Researcher: A lone phenylalanine, set in a loop among small polar residues, stands out at this site on a bacterial SCP domain-containing protein. The binder is a nanobody, numbered sequentially along its chain rather than by an antibody scheme.

Target: MLGLINQERTNQGLAPYSLQAPLQAAARLHSTDMACNDFLSHTGSDGSTVRDRIERQGYSWSWAGENIFATGDTSSNAPQRAFTWWMNSAPHRANLLSPNYTDIGLGYAYSADSSYGGYFTAVFARP

Starting nanobody: DVQLVESGGGLVQPGGSLRLSCAASESNFRIYLMAWYRQGPGEQRELVAVITSKEKTNYADSVKGRFTISRDNAKNMVYLLMSNLRPEDTAVYYCNRDEYAPWGQGTQVTVSS

Here is the predicted structure of the unmutated complex.
């Protein structure tokens, strides 16, 4: 996933995103929330925003955004599916190719009991 | 593609009750977290309550104990039961999946003596 995103940023003349552990933790927790509580939303089951979730992990932000995607595809092709879908959607592509964010975190969770099975979260931010 | 229609607002005296309704046109309504938001005059829109597809709920501190969110997945409906209303609850109330999805027209709640 990160390699696909940063290759496209480099192709567009943008600096690659830097992977940050607090954003990674926030993204993984949100994917887990969606999978385990069977929902698709940028709002957490506790009412949290992406901004709340990264603050809880110790990240101080000036800009923050999020992409989410769900799929029943559990193969190694699933990250490519998420990337392709986001690139074909203007608001999601804007987050992938933003000149304003510098940092990224990526999360994935699976639940057989959920409606989609697999849930991707990409968190974008700048201090 | 998604249409949200809020209803049930009105004028009520302090201490009164109202039940708001939200009708959604989306066929996969049951998989979405649904939420109520409100926006008072000149204020930013704020989250009031959330409910997951499995009916897990959470509330803003300002409404905890007074408001109850519920849903009927068979009818694609979300409800907000508001009790012990105060003048500061005066706002346009909106339902939505999250802050980024398209907004409906909302329903006005006015709490005034």
């Amino acid at each position: 996933m990160l390699g696909l995103i940063n290759q496209e940023r480099t192709n567009q003349g943008l600096a690659p995103y830097s992977l940050q552990a607090p954003l990674q933790a926030a993204a993984r927790l949100h994917s887990t929330d969606m999978a385990c509580n069977d929902f698709l939303s940028h709002t957490g089951s506790d009412g949290s925003t992406v901004r709340d979730r990264i603050e809880r992990q110790g990240y101080s932000w000036s800009w923050a955004g999020e992409n989410i995607f769900a799929t029943g595809d559990t193969s190694s092709n699933a990250p490519q599916r998420a990337f392709t879908w986001w690139m074909n959607s203007a608001p999601h592509r804007a987050n992938l190719l933003s000149p304003n964010y510098t940092d990224i975190g990526l999360g994935y969770a699976y639940s057989a009991d959920s409606s989609y099975g697999g849930y991707f979260t990409a968190v974008f931010a700048r201090p | 593609d998604v249409q949200l229609v809020e209803s049930g607002g009105g004028l009520v005296q302090p201490g009164g009750s109202l039940r708001l309704s939200c009708a959604a046109s989306e066929s996969n309504f049951r998989i979405y977290l649904m939420a109520w938001y409100r926006q008072g005059p000149g204020e930013q829109r704020e989250l009031v309550a959330v409910i997951t597809s499995k009916e897990k709920t959470n509330y803003a501190d300002s409404v905890k104990g007074r408001f109850t969110i519920s849903r009927d997945n068979a009818k694609n409906m979300v409800y907000l039961l508001m009790s012990n209303l105060r003048p500061e609850d005066t706002a346009v109330y909106y339902c939505n999946r999250d802050e980024y999805a398209p907004w409906g027209q909302g329903t006005q709640v006015t709490v005034s003596s």

Modeller: All structures and binding outcomes here are computed predictions, not assay measurements. That residue is the target's Phe39, which the nanobody's Leu33 and Thr52 rest against. CDR3 meets the target's Ser41, His42 and Arg51.

Researcher: What does Val50Ser + Asn58Gln do in CDR2?

Modeller: It is expected to reduce affinity. Val50 grazes the target's Thr43 to Gly47 stretch, and Asn58 lies against target Asp46. Losing a hydrophobic side chain or lengthening the amide could spoil that fit, but the variant has no reliable placement to inspect. The starting design remains the current lead.

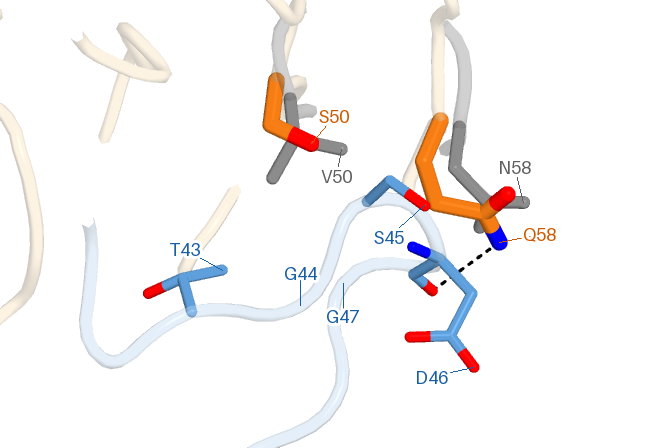
Asn58Gln + Val50Ser near target Thr43 to Gly47, with old side chains gray, new ones orange and target residues blue. In every panel, a dashed line is a polar contact in that particular model; the description keeps to bonds found in a majority of the models.

Researcher: And Ile31Gly + Glu99Ser + Tyr100Phe?

Modeller: The predicted effect is negative. In the lead, CDR1's Ile31 touches target Tyr116, while CDR3's Glu99 forms a salt bridge with target Arg51 and Tyr100 leans on target His42. The new binding mode is uncertain, though serine cannot supply the charge for that bridge.

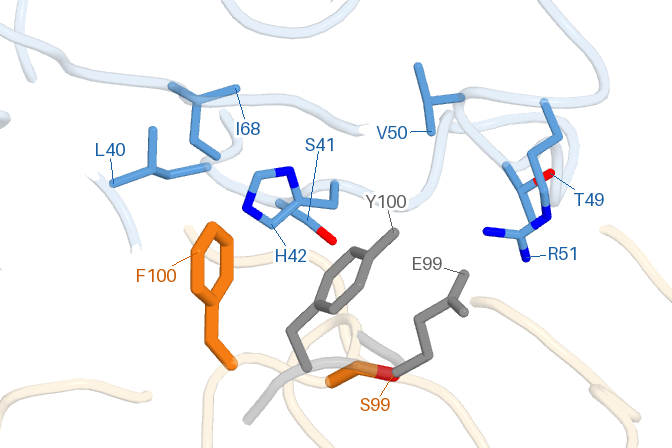
Glu99Ser + Tyr100Phe laid onto the earlier pose, near target His42 and Arg51.

Researcher: What about Thr52Ser + Lys54Asn + Lys56Pro?

Modeller: This design comes out behind in the prediction, without a trustworthy pose. It trims Thr52, which sits against target Phe39 and Ser45, and removes the positive charge of Lys54 beside target Asp38. Proline replaces the lightly engaged Lys56 and may constrain CDR2. Any of these could contribute.

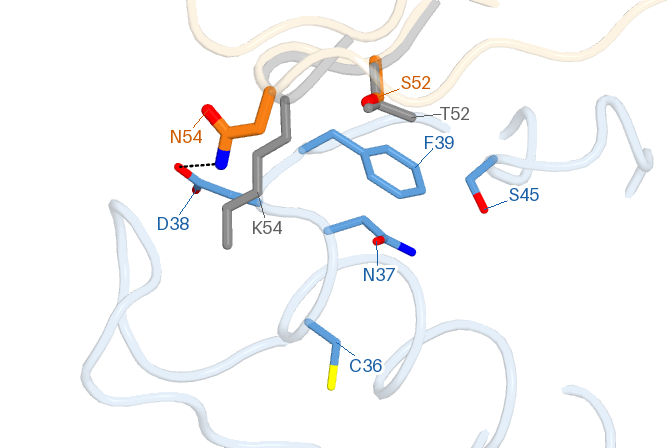
Lys54Asn + Thr52Ser beside target Asn37, Asp38, Phe39 and Ser45.

Researcher: How does Ser53Gly + Lys56Ala + Asn58Phe fare?

Modeller: It is predicted to be harmless, with no clear gain, so the lead stays. Ser53's hydroxyl bonds to the backbone of target Asp38, and glycine makes that link through its own backbone. Ala56 only brushes target Asn37, while Phe58 extends the contact at target Asp46 to Gly47. CDR2 seems to tolerate some remodelling.

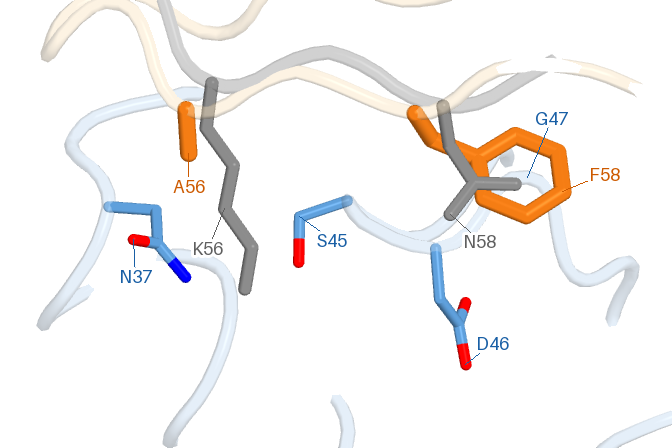
Asn58Phe + Lys56Ala with target Asn37, Ser45, Asp46 and Gly47.

Researcher: What happens with Tyr32Leu + Ser53Tyr + Arg97His?

Modeller: The modelled interface improves greatly, and this becomes the current lead. In CDR1, Tyr32 lies against target Leu40, whereas Leu32 meets target Phe39, a natural hydrophobic partner. His97 keeps arginine's backbone hydrogen bond to target Ser41, and neighbouring Asp98 settles against that serine. Tyr53 has no lasting contact, and Ile31 loses its hold on the target. Leucine's fit may help, but no mutation is isolated.

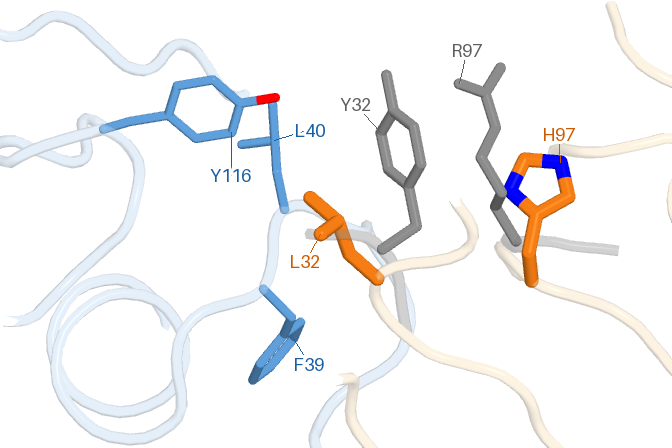
Tyr32Leu + Arg97His with target Phe39, Leu40 and Tyr116.

Researcher: And Asn28Thr + Leu32Tyr + His97Arg?

Modeller: That is expected to reduce affinity sharply. The restored Tyr32 only skims target Phe39 and Leu40. Arg97 retains the backbone bond, but Asp98 loses its packing against target Ser41 and its bond to target His42. Position 28 has no steady contact either way. This suggests that Leu32, His97 or both matter, although Thr28 clouds the comparison.

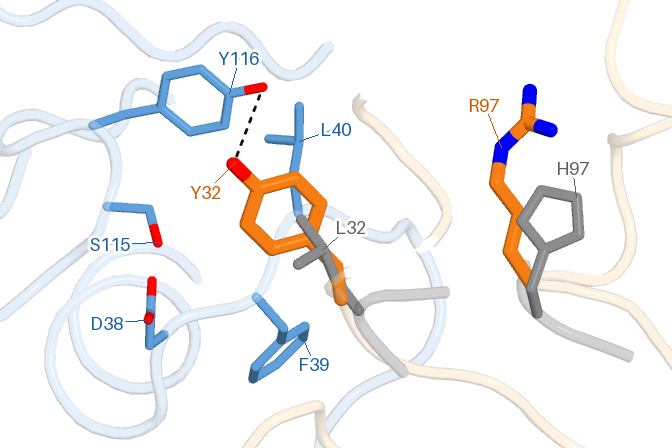
Leu32Tyr + His97Arg near target Asp38, Phe39 and Leu40.

Researcher: What of Arg30Asn + Asp98Thr + Tyr100Ile?

Modeller: The prediction puts it far behind, with no dependable pose. Arg30 is marginal in the lead, but Asp98 hydrogen bonds to target Ser41 and the His42 backbone, and Tyr100 contacts target His42 and bonds to the Glu66 backbone. Threonine and isoleucine may be unable to reproduce this polar network.

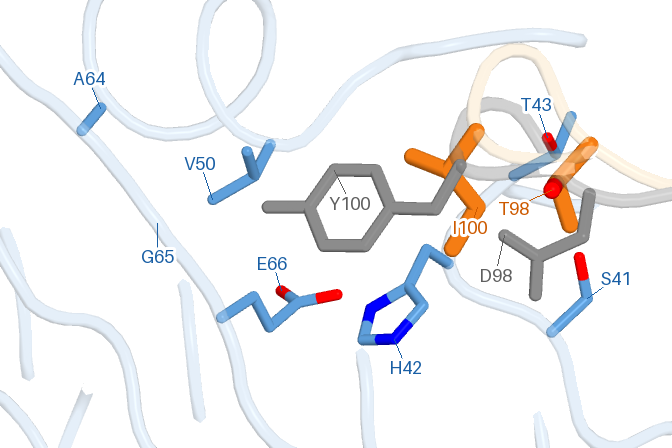
Tyr100Ile + Asp98Thr laid onto the earlier pose, near target Ser41, His42 and Glu66.

Researcher: How about Lys56Glu + Asp98Asn?

Modeller: The pair is predicted to be very harmful, and its placement is unresolved. Lys56 hydrogen bonds to target Asn37, and glutamate would bring negative charge near target Asp38. Asparagine preserves Asp98's shape but exchanges an accepting oxygen for a donor group, which may not suit the target's Ser41 and His42.

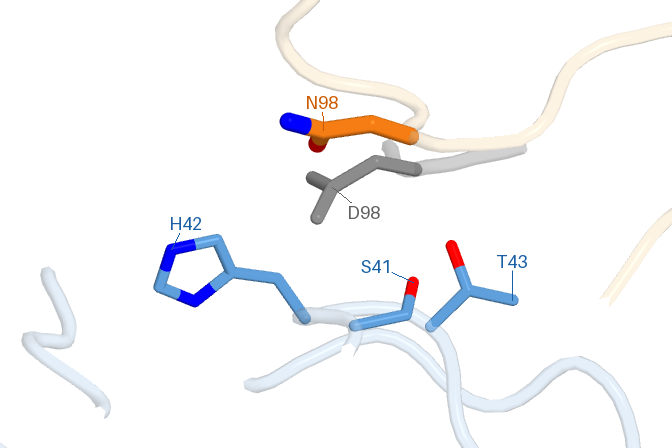
Asp98Asn laid onto the earlier pose, beside target Ser41, His42 and Thr43.

Researcher: What does Val50Thr do alone?

Modeller: Its predicted effect is negative. Valine rests against target Ser45, and threonine hydrogen bonds to that residue's backbone instead. Ile31 regains its contacts, but Leu32 leaves target Phe39, and Lys56 and Tyr100 lose hydrogen bonds. Since the serine design also falls behind, I infer that this position prefers a nonpolar side chain.

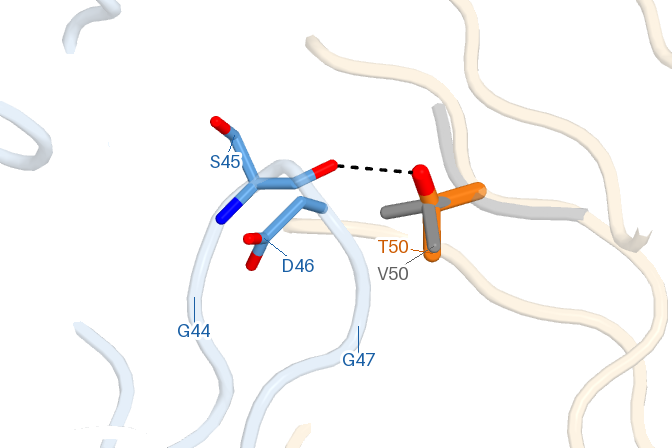
Val50Thr beside target Gly44, Ser45, Asp46 and Gly47.

Researcher: And Asp98Gln + Tyr100Ala?

Modeller: The modelled interface deteriorates severely, leaving no credible pose. Glutamine is longer than aspartate and neutral, so it may miss the bonds to target Ser41 and His42. Alanine removes the ring that lies against that histidine. Their effects cannot be separated.

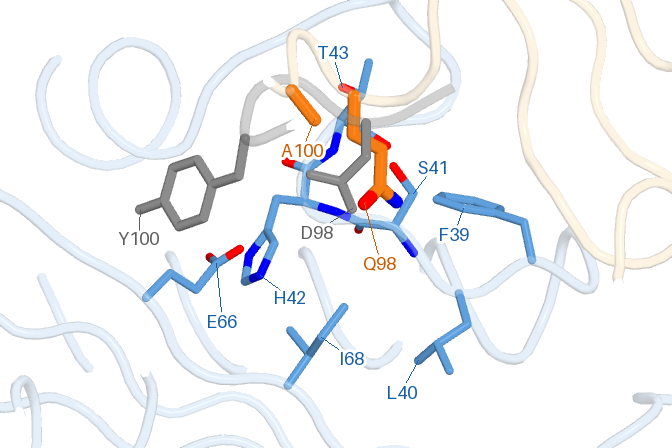
Asp98Gln + Tyr100Ala laid onto the earlier pose, near target Ser41, His42 and Glu66.

Researcher: Where does Lys54Asp + Asp98Ile + Glu99Tyr land?

Modeller: Far behind in the prediction, and without a settled position. The lead's Lys54 forms a salt bridge with target Asp38, as Glu99 does with target Arg51. Asp54 would face a like charge, Tyr99 is neutral, and the Ile98 side chain cannot hydrogen bond, so several polar anchors probably go together.

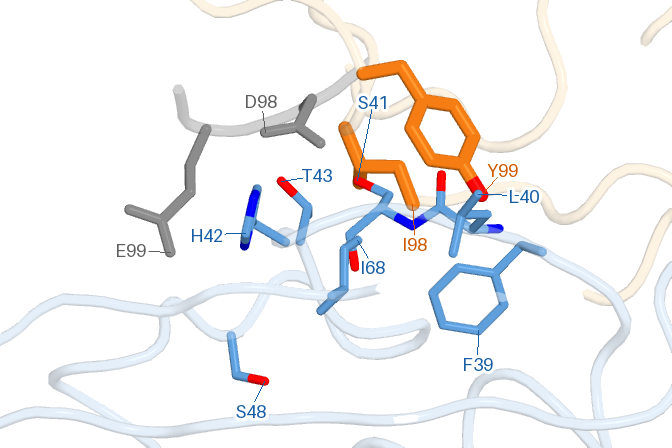
Glu99Tyr + Asp98Ile laid onto the earlier pose, near target Ser41, His42 and Thr43.

Researcher: What about Tyr53Gly + Asn58Thr?

Modeller: It is expected to enhance affinity and becomes the current lead. Where tyrosine has no steady partner, Gly53 makes a backbone-to-backbone hydrogen bond with target Asp38. Thr58 keeps the contact with target Asp46 and adds a bond to the Ser45 backbone. Thr52 also engages target Asn37, although Leu32 slips off target Phe39. Small residues plausibly let CDR2 sit closer.

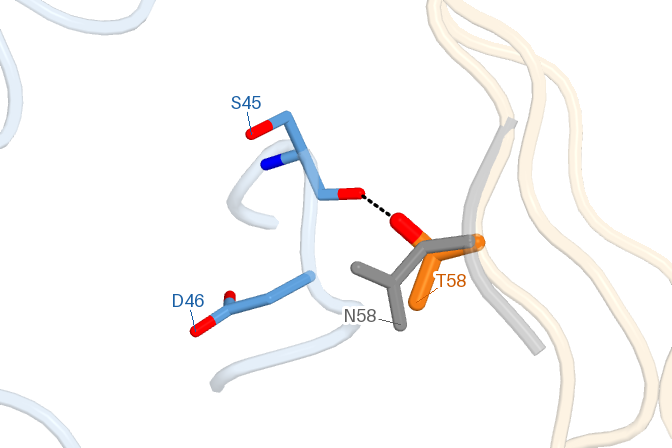
Asn58Thr with target Ser45 and Asp46.

Researcher: And Thr52Leu?

Modeller: The predicted effect is strongly negative. Leucine still touches target Asn37 and Phe39, but loses threonine's hydrogen bond to the Asn37 backbone and its contact with target Ser45. Gly53's bond to target Asp38 disappears too. The spot seems to need a compact side chain with a hydroxyl.

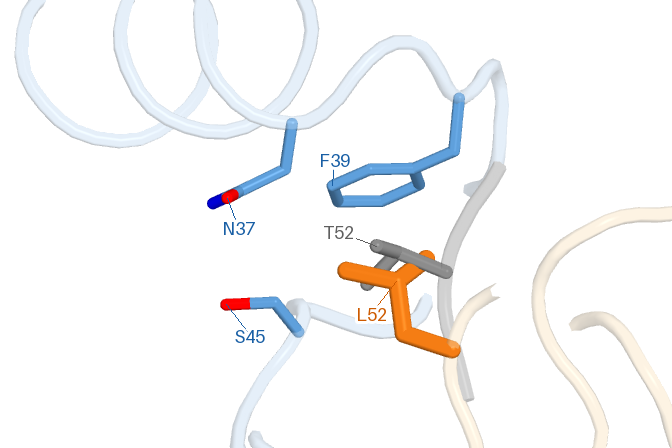
Thr52Leu among target Asn37, Phe39 and Ser45.

Researcher: How does Leu33Phe + Lys54Arg + Asp98Asn compare?

Modeller: It comes out far behind in the prediction. Phe33 keeps leucine's contacts with target Phe39 and Thr43, and Arg54 bonds to the backbones of target Cys36 and Asp113. Asn98, however, has no stable contact, and His97 and Glu99 lose backbone bonds to the target. That points toward a loosened CDR3, though the bulkier Phe33 could contribute.

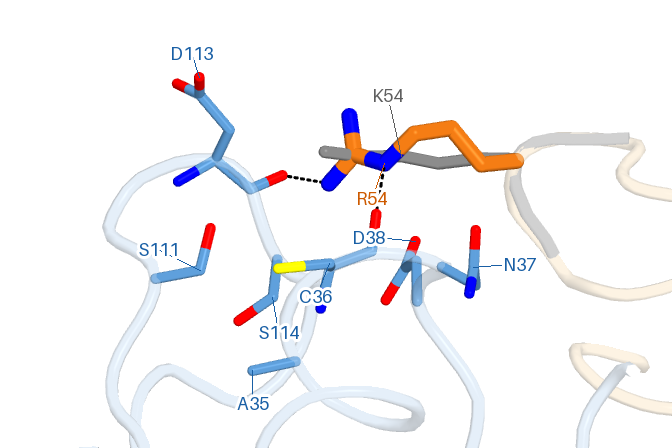
Lys54Arg near target Cys36, Asn37, Asp38 and Asp113.

Researcher: What does Lys56Gln change?

Modeller: Predicted affinity is essentially unchanged, so the lead keeps lysine. Lys56 lies against target Asn37 and hydrogen bonds to target Ser45, while glutamine bonds to Asn37 instead. Positive charge appears dispensable here.

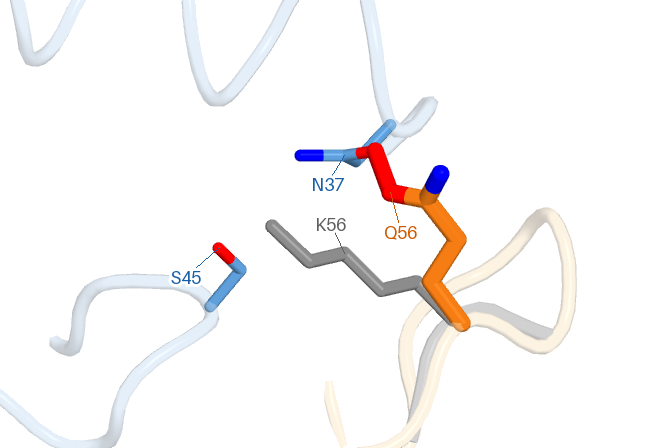
Lys56Gln with target Asn37 and Ser45.

Researcher: And Leu33Ile + Asp98Gly?

Modeller: The modelled interface deteriorates badly, and no pose is convincing. Isoleucine branches closer to the backbone than leucine, which may disturb the fit against target Phe39 and Thr43. Glycine removes the side chain that bonds to target Ser41 and His42.

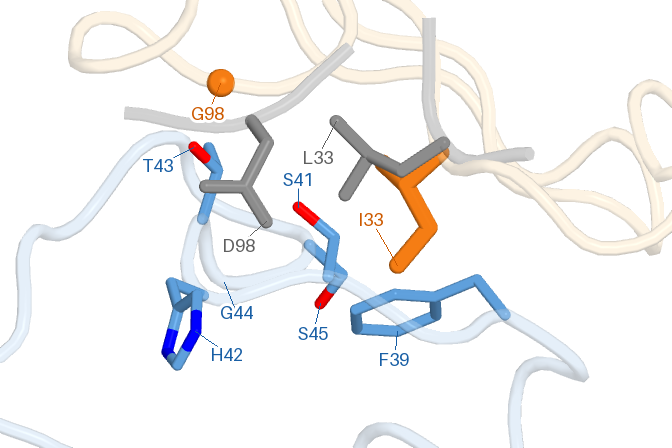
Leu33Ile + Asp98Gly laid onto the earlier pose, near target Phe39, Ser41, His42 and Thr43.

Researcher: What about Asn28Ser in CDR1?

Modeller: It is predicted to be helpful and is carried forward as the current lead. Asparagine just grazes target Tyr116 and serine has no steady contact, so direct contacts do not explain the gain. The effect may be indirect, as Leu32 returns to target Phe39 and Leu33 reaches target Ser41, while Ile31 leaves target Tyr116.

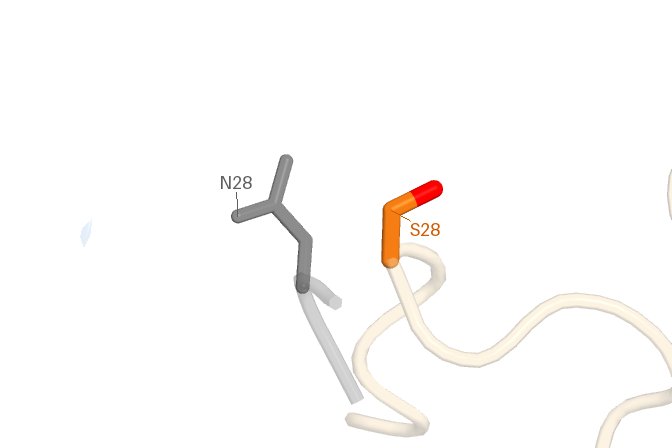
Asn28Ser with the old binder laid onto the new pose, and no target residue close enough to draw.

Researcher: And Leu32Ser + Leu33Phe + Lys54Tyr?

Modeller: This is expected to reduce affinity substantially. Leu32 nestles against target Phe39 and Tyr116, whereas serine makes only glancing contacts. Phe33 keeps the same partners as leucine. Tyr54 gains bonds to the target backbone but forfeits lysine's salt bridge with target Asp113, and Asp98 loses its bond to target Ser41. The added contacts apparently fail to compensate.

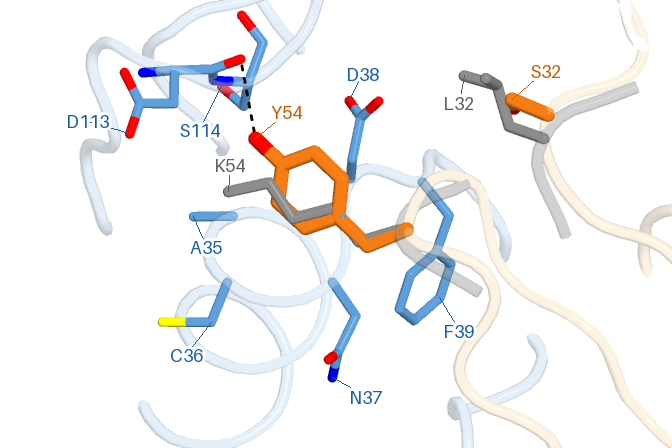
Lys54Tyr + Leu32Ser near target Asp38, Phe39 and Asp113.

Researcher: Which design is best overall?

Modeller: The one carrying Asn28Ser + Tyr32Leu + Ser53Gly + Asn58Thr + Arg97His. It comes out far ahead of the start in the prediction, with a confidently modelled interface.

Its sequence is: DVQLVESGGGLVQPGGSLRLSCAASESSFRILLMAWYRQGPGEQRELVAVITGKEKTTYADSVKGRFTISRDNAKNMVYLLMSNLRPEDTAVYYCNHDEYAPWGQGTQVTVSS

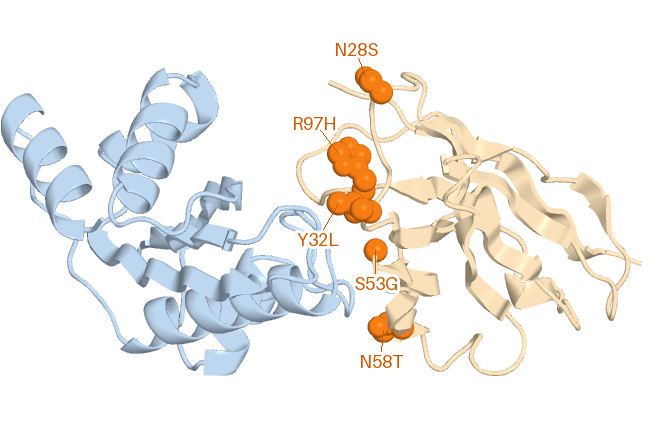
The final complex, with the target pale blue, the binder pale orange and side chains that differ from the start as orange spheres.

Researcher: So what does this target want from a binder?

Modeller: The predictions favor hydrophobic cover for the target's Phe39, supplied by binder Leu32 and Leu33, with serine nearby at 28. In CDR2 they favor nonpolar Val50 against target Ser45, and small residues that bond to the target's backbone: Thr52, Gly53 and Thr58. Lys54 suits the acidic target pair Asp38 and Asp113, while binder position 56 accepts lysine or glutamine.

In CDR3 they favor His97, Asp98 bonding to target Ser41 and His42, a negative Glu99 facing target Arg51, and aromatic Tyr100 against target His42. Every design replacing Asp98 falls far behind, though always alongside other mutations.

The predictions argue most directly against a hydroxyl at binder position 50 and a larger hydrophobic residue at 52. On evidence from combined mutations, they also discourage replacing either CDR1 leucine or removing the charges at 54, 98 and 99.